Designing a minibinder against a Cryobacterium HIT domain protein

The binder covers an exposed β-strand of the target, the loops at either end of it, and the face of a neighbouring helix that carries both hydrophobic side chains and arginines. The target is a HIT domain-containing protein from Cryobacterium, and the binder is 68 residues long.

Target sequence: MCHRVVTTLVVPKQHVKYLWDLHPDMAACLGVGLQRVARRLEDRLQPDGLTLFQSNRSAGWQTVFHAHFHLVPRSESDELVPSWTKRDGDYED

Starting binder: MTKLERLFEAFRRNPTIPNMEKAAAEFLDQDPDESGAPLVVLTSEAKVLLIDRDGELVEVDFMDFETQ

Here is the predicted structure of the unmutated complex.
């Protein structure tokens, strides 16, 4: 069984490391662009959900220091979890 | 094959987030698109789309080795 993460990457050409460094005009274009990509994924895949994420700095799980955005179509059974999700045994509720 | 072509082929064979990010980084470094589109989209199928200033998606045909 092969479990692939189907993701789409949206990247502003403006070379900045972090979200807060985007020029306002680029940030506006990005908002529209993300909406268009999300609509494309919905139309093509009708996923159970869609996760949009972006990371800033290593503590925010950034590993490539050019601001970029992931859109990940989700299914109820895919078992993908956010990095900040409590794992069994990490601590008590 | 060029470095760009090798990175896209590696991503196509093994579509992980790190491989996707490496291919995207190389595409941005070479910047083969001359249209001035502000956004680049890399799909899970190793295709590149551009989003122009009007928000329209336009496919880039630079990856001949992937379709042949």
């Amino acid at each position: 069984m092969c479990h692939r993460v189907v993701t789409t990457l949206v990247v502003p050409k403006q070379h900045v490391k972090y979200l807060w460094d985007l020029h306002p005009d680029m940030a506006a274009c990005l908002g529209v662009g993300l909406q268009r990509v999300a609509r494309r994924l919905e139309d093509r895949l009708q996923p159970d959900g869609l996760t949009l994420f972006q990371s800033n700095r290593s503590a925010g799980w950034q590993t490539v220091f050019h601001a970029h955005f992931h859109l990940v179509p989700r299914s109820e059974s895919d078992e993908l979890v956010p990095s900040w999700t409590k794992r069994d045994g990490d601590y008590e509720d | 094959m060029t470095k760009l072509e090798r990175l896209f082929e590696a991503f196509r064979r093994n579509p992980t987030i790190p491989n996707m990010e490496k291919a995207a980084a190389e595409f941005l470094d070479q910047d083969p698109d001359e249209s001035g589109a502000p956004l680049v989209v890399l799909t899970s199928e190793a295709k590149v789309l551009l989003i122009d200033r009007d928000g329209e998606l336009v496919e880039v045909d630079f990856m001949d080795f992937e379709t042949q």

Nothing here is measured: the structures are computed, and every binding outcome is inferred from them.

In the starting model, binder residues P38, V40, L42 and S44 pair through their backbones with target K13, V11, L9 and T7. Binder L39, V41, L49 and I51 face the target helix, while binder D31 and D33 form salt bridges with target K13. Each candidate mutates the current lead, initially this starting design, and is compared with it.

1. I17F with V41A is flagged as probably making no difference to affinity. Binder I17 only grazes target T7 and H70, whereas the phenylalanine rests against both and reaches V5 and V72. On the binder's first strand, the alanine touches target V10 where the valine touched V37. Added bulk in one place may offset lost bulk in the other. The starting design remains the lead.

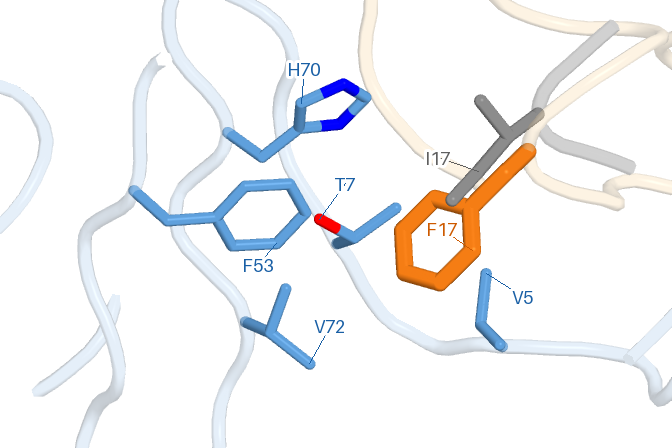
I17F near target V5, T7, F53, H70 and V72, with the old side chain gray, the new one orange and target residues blue. Only one of the repeated predictions is pictured each time, with dashes for its possible hydrogen bonds; the text counts only contacts that most of the models share.

2. I17S with S44N seemingly has lower affinity than the current lead in the prediction. The serine makes no lasting target contact, and binder P15 comes away from target R4. The loop asparagine keeps the interactions of S44 and adds a hydrogen bond to the backbone of target V5, which apparently does not compensate. Neither mutation is kept.

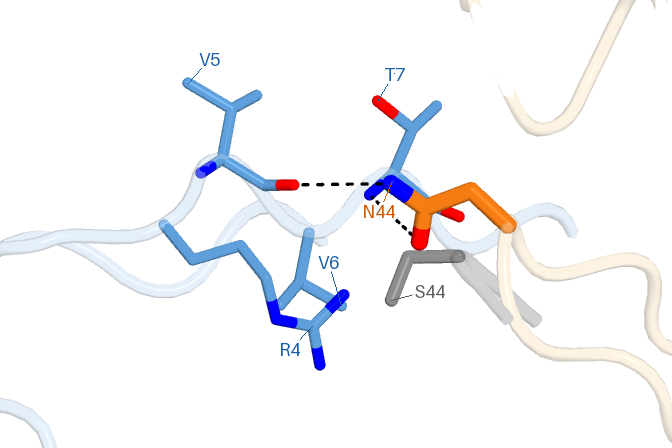
S44N beside target R4, V5, V6 and T7.

3. For I17L with E66R, the computed verdict is an equivalent binder. The leucine, in the binder's second helix, settles against target H70, though binder E21 loses its hydrogen bond to target H68. Binder position 66 has no persistent target contact with either charge. A conservative swap and a change outside the interface plausibly matter little, and the lead is unchanged.

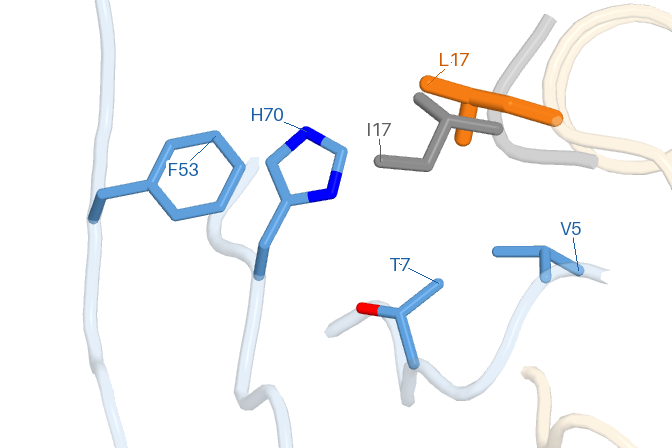
I17L near target V5, T7, F53 and H70.

4. With L39F and L57F, predicted binding stays put. Binder L39 lies against target P12 and L30; the ring instead meets V10, C29, L30 and G33. On the binder's third strand, F57 leans on target R36, V37 and R40, which the leucine only brushed. These gains may be cancelled elsewhere, since binder A37 loses its hydrogen bond to target K13 and binder S44 leaves target V6. The pair is set aside.

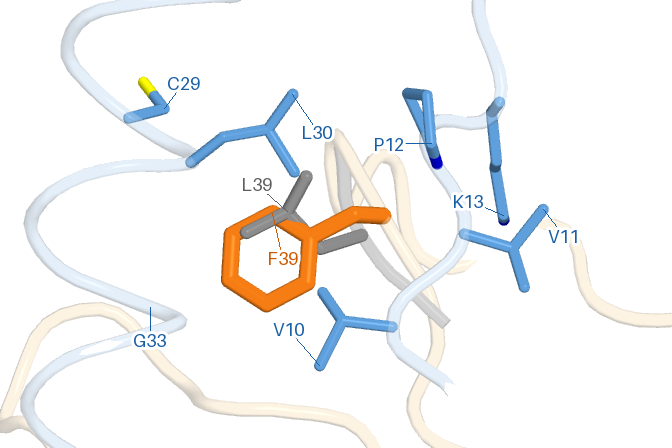
L39F among target V10, V11, P12, K13, C29, L30 and G33.

5. T2S with L39F is flagged for a possible gain in predicted affinity. This time the ring keeps the leucine's contacts with target P12 and L30 and adds V11, M26 and C29, bridging strand and helix. Binder position 2 stays clear of the target before and after. Fuller occupation of this hydrophobic hollow is the likeliest explanation, although L39F is not tested alone. This candidate becomes the current lead.

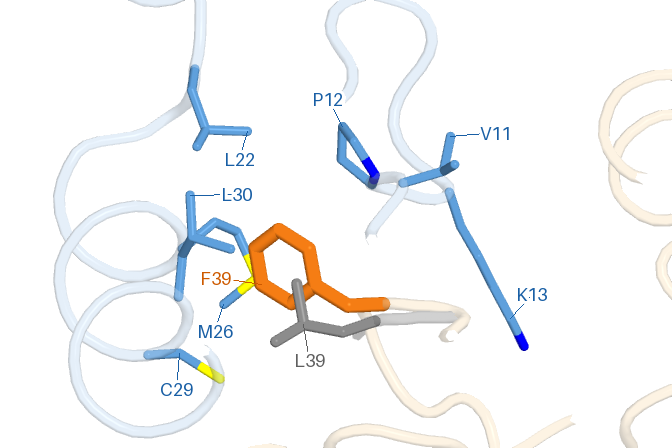
L39F among target V11, P12, K13, L22, M26, C29 and L30.

6. T16I with A37V appears to have far lower predicted affinity than the current lead. Both sit in binder loops, where T16 skims target R4 and the backbone of A37 hydrogen-bonds to target K13. The variant cannot be placed on the target with any confidence, so there are no new contacts to explain the loss. Both mutations are dropped.

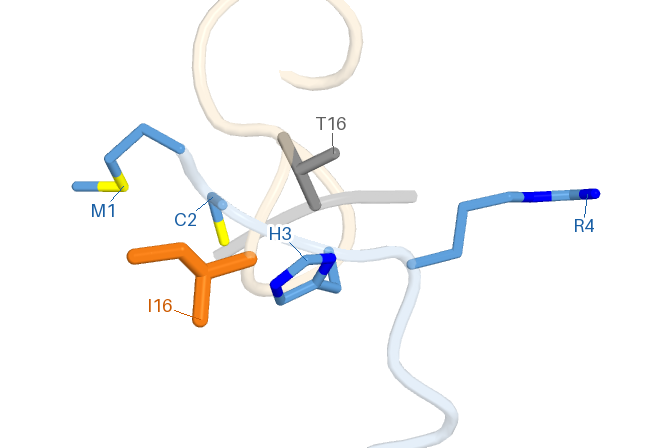
T16I near target M1, C2, H3 and R4, with the variant laid onto the earlier design's pose.

7. The modelled verdict on P15S with P38A is a severely impaired binder. Binder P15 rests on target R4, while the serine finds no stable partner. Binder P38 pairs with the backbone of target K13 and contacts M26; the alanine only skims the area, and neighbouring F39 loses target P12 and M26. The prolines may hold these loops in shape, and both stay in the lead.

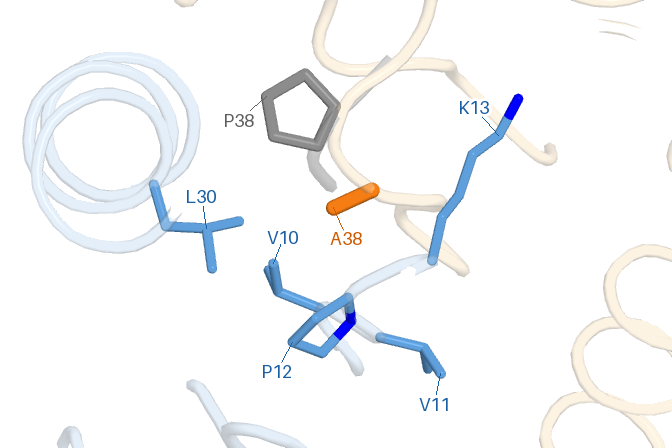
P38A near target V10, V11, P12, K13 and L30, with the old binder laid onto the new pose.

8. With L28N and V41A, expected binding falls sharply. From the binder's second helix, L28 covers target V11, K13 and H66. The asparagine keeps K13 and hydrogen-bonds to the backbone of target P12, but gives up the rest. Binder A41 retains target V10 and loses V37. Since V41A was tolerated in the first candidate, suspicion falls on the lost hydrophobic cover at 28, though the backgrounds differ. The lead stands.

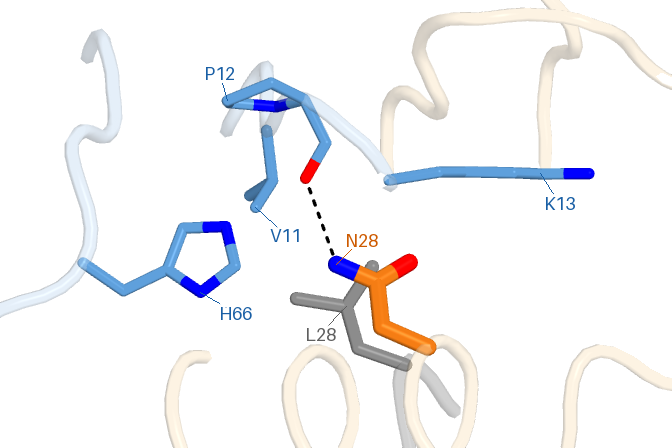
L28N beside target V11, P12, K13 and H66.

9. I17L with S44P earns a flag for a possible gain in computed affinity. Proline has no amide hydrogen to donate, and the serine's backbone bond to target T7 disappears, but the ring lies along target V5, V6, T7 and T8. Binder L17 only brushes target V5, against which I17 had settled, and binder F11 now takes up that contact. A stiffer, better-fitting loop at 44 is a reasonable interpretation, given that I17L appeared earlier in a neutral pair. Both mutations enter the current lead.

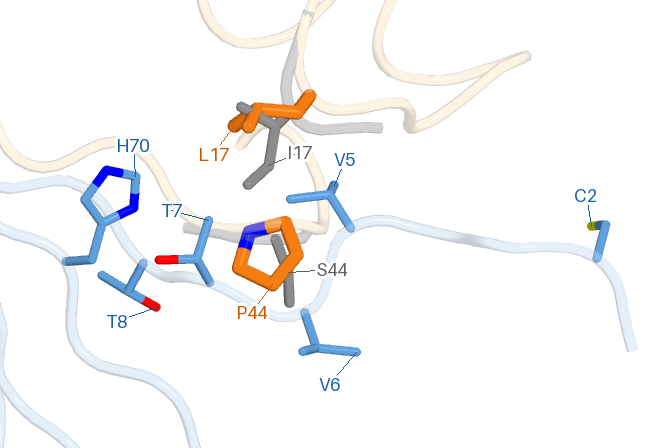
S44P and I17L with target C2, V5, V6, T7, T8 and H70.

10. S35D with I51M seems, in the model, to bind far more weakly than the current lead. Binder S35 has no regular target contact, and the aspartate only just reaches target K13. On the binder's second strand, methionine meets target G33 as isoleucine did. Binder F11, F39 and V41 lose target V5, M26 and V10 respectively, although binder L17 and E21 gain contacts. The size of the drop is not well explained, and neither mutation is retained.

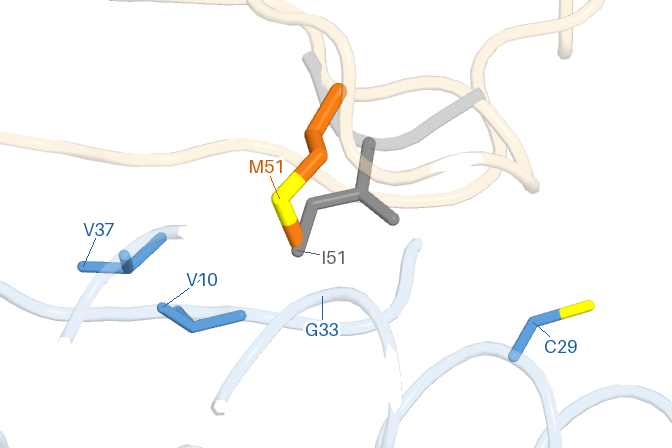
I51M near target V10, C29, G33 and V37.

11. For F11L with V40T, the predicted verdict is a badly impaired binder. In the lead, binder F11 reaches target V5 from the first helix, and binder V40 pairs with target V11 while its side chain lies against K13. The variant has no reliable docked position. A smaller side chain at 11 or a hydroxyl at 40 could be responsible, and the lead is kept.

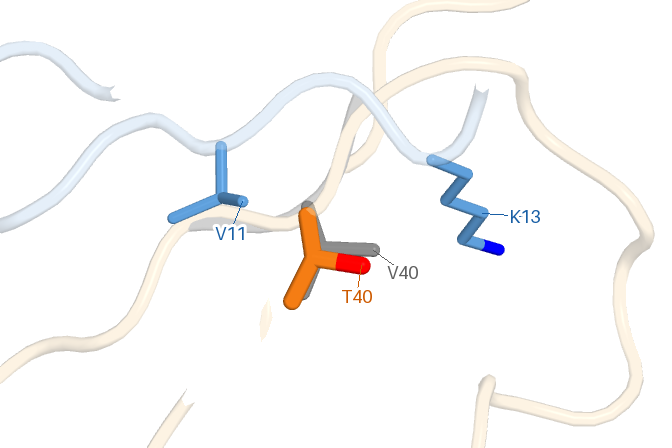
V40T beside target V11 and K13.

12. With A25M and A37D, modelled binding goes down. The methionine extends from the binder's second helix to target V64 and H66, which the alanine did not engage. Binder D37 keeps the alanine's backbone hydrogen bond to target K13 but forms no salt bridge with it. The contacts do not explain the loss, though another acid near binder D31 and D33 might be unfavorable. The pair is discarded.

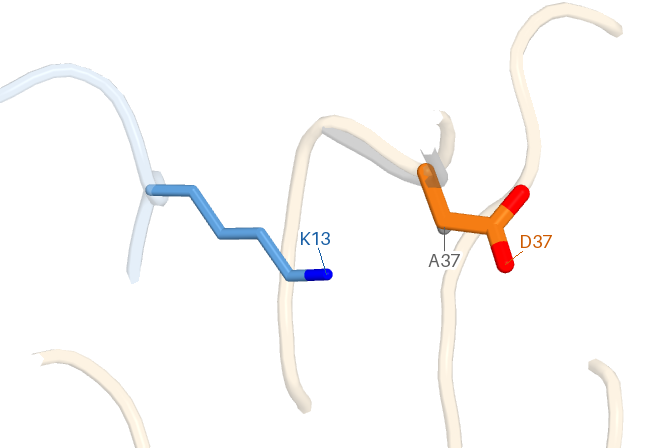
A37D beside target K13.

13. K47R with I51M is flagged for a possible loss of predicted affinity. Neither lysine nor arginine at binder position 47 holds on to the target. Binder M51 again meets target G33, while binder L49 loses target R40. Methionine at 51 has now accompanied a loss twice, hinting that the β-branched isoleucine suits this strand better. The lead is unchanged.

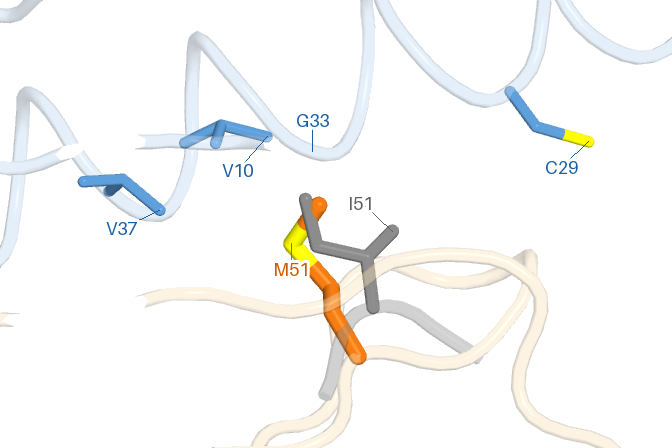
I51M with target V10, C29, G33 and V37.

14. D31L with V40D apparently has much lower computed affinity than the current lead. The first mutation removes a binder loop's salt bridge to target K13, and the second puts a carboxylate where valine lay against that lysine, beside target V11. No trustworthy pose emerges. Moving the acid onto the pairing strand is presumably a poor exchange, and it is not adopted.

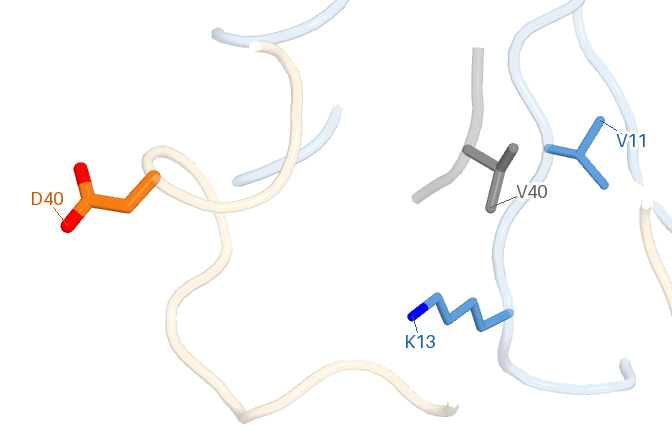
V40D near target V11 and K13, with the variant laid onto the earlier design's pose.

15. The verdict computed for V40K with P44E is an impaired binder. Binder K40 preserves the backbone pairing with target V11 but loses the side-chain contact with K13, perhaps through charge repulsion. Binder E44 forms salt bridges with target R40 and R44, yet keeps only V6 of the proline's partners. Binder P15 also leaves target R4 and V5. The new ion pairs seem insufficient to cover these losses, and the lead stays.

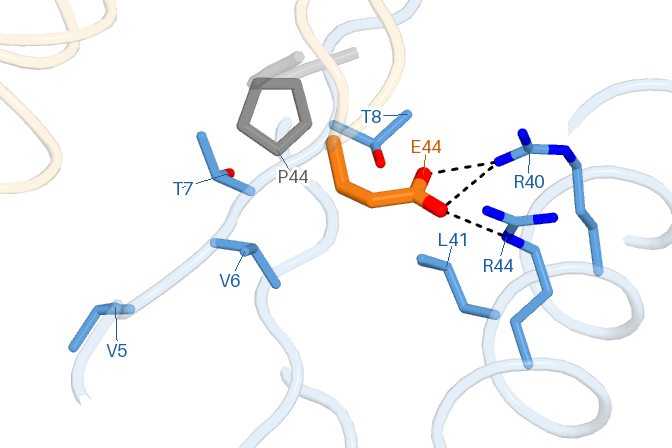
P44E among target V5, V6, T7, T8, R40, L41 and R44.

16. With F39L and L49F, predicted binding declines. In the current lead, binder F39 touches target V10, V11, P12, L22, M26, C29 and L30, while leucine reaches only P12 and L30. Binder F49 lies on target R40 much as L49 did. This supports the case for a ring at 39, although L49F may contribute to the loss. Neither is carried forward.

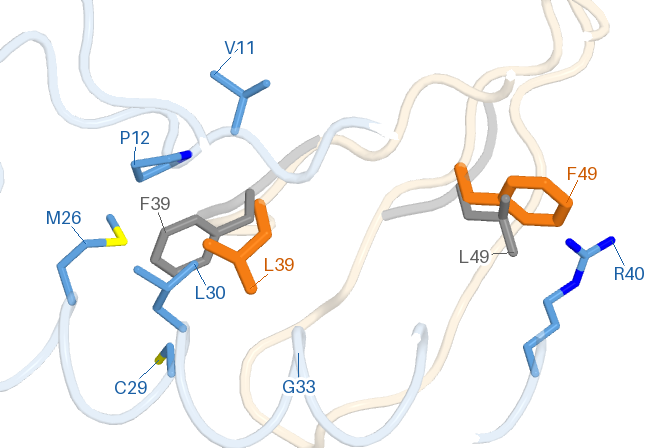
F39L and L49F with target V11, P12, M26, C29, L30, G33 and R40.

17. V40N with L49G is flagged for a possible large loss of modelled affinity. The asparagine keeps the valine's contacts with target V11 and K13, but the glycine has no side chain to lay against target R40. The binder shifts, with its P15 leaving target R4 and V5 and its L28 leaving target K13. Both replacements are poorer strand formers, which may loosen the sheet. The lead is retained.

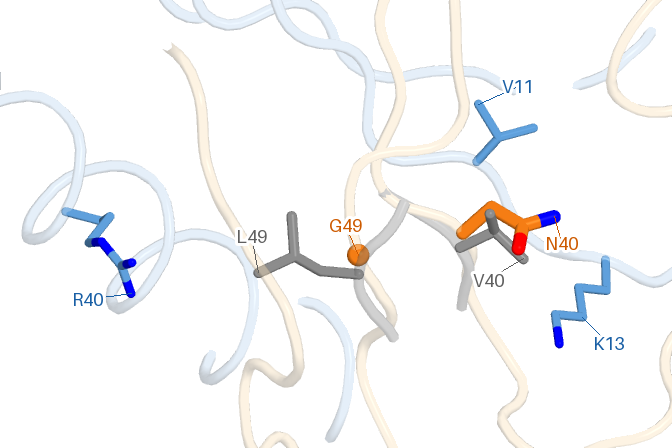
V40N and L49G with target V11, K13 and R40.

18. P44S with L57E looks to have far lower predicted affinity than the current lead. Binder S44 restores the backbone bond to target T7 but gives up the proline's broad contact. Binder E57 gains a salt bridge with target R40 and keeps V37, but loses R36. Binder F11 and L49 also lose target V5 and R40 respectively. Polar bonds again seem a poor substitute for nonpolar fit, and both mutations are left out.

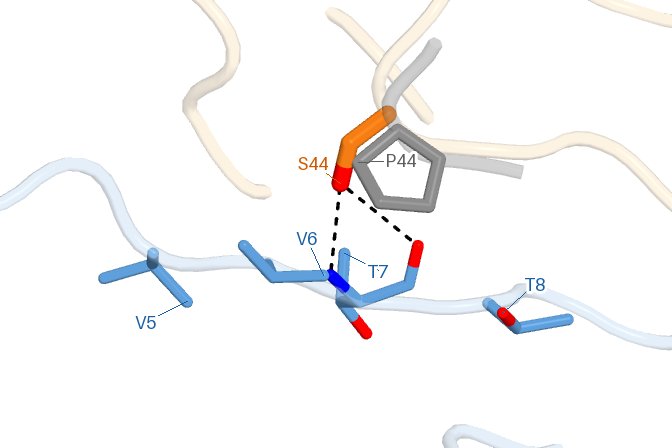
P44S beside target V5, V6, T7 and T8.

The best design overall is the ninth candidate, carrying T2S, I17L, L39F and S44P. It is predicted to bind far better than the starting design, with a confidently modelled interface.

Final binder: MSKLERLFEAFRRNPTLPNMEKAAAEFLDQDPDESGAPFVVLTPEAKVLLIDRDGELVEVDFMDFETQ

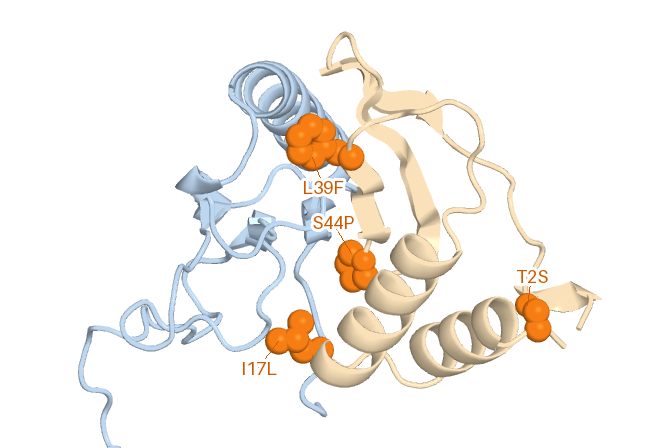
The final complex, with the target pale blue, the binder pale orange and the side chains that differ from the start as orange spheres.

What the predictions favor against this target is backbone pairing with its exposed strand, here through binder P38, V40 and L42, surrounded by close hydrophobic packing. They prefer phenylalanine at binder position 39, in the hollow between target P12 and the helix, and proline at 44, along target V5 to T8. Binder F11, P15 and M20 cover the target's N-terminal segment, L28 covers target V11, K13 and H66, and the aliphatic V41, L49, I51 and L57 meet the target helix. The favored acids are peripheral, with binder D31 and D33 at target K13 and binder E56 at target R36.

The predictions argue against polar or charged replacements for binder L28 and V40, removing the loop prolines, changing A37, putting methionine at 51, and trading nonpolar contacts at 44 or 57 for salt bridges. Because the mutations all come in pairs, these preferences at individual positions remain inferences.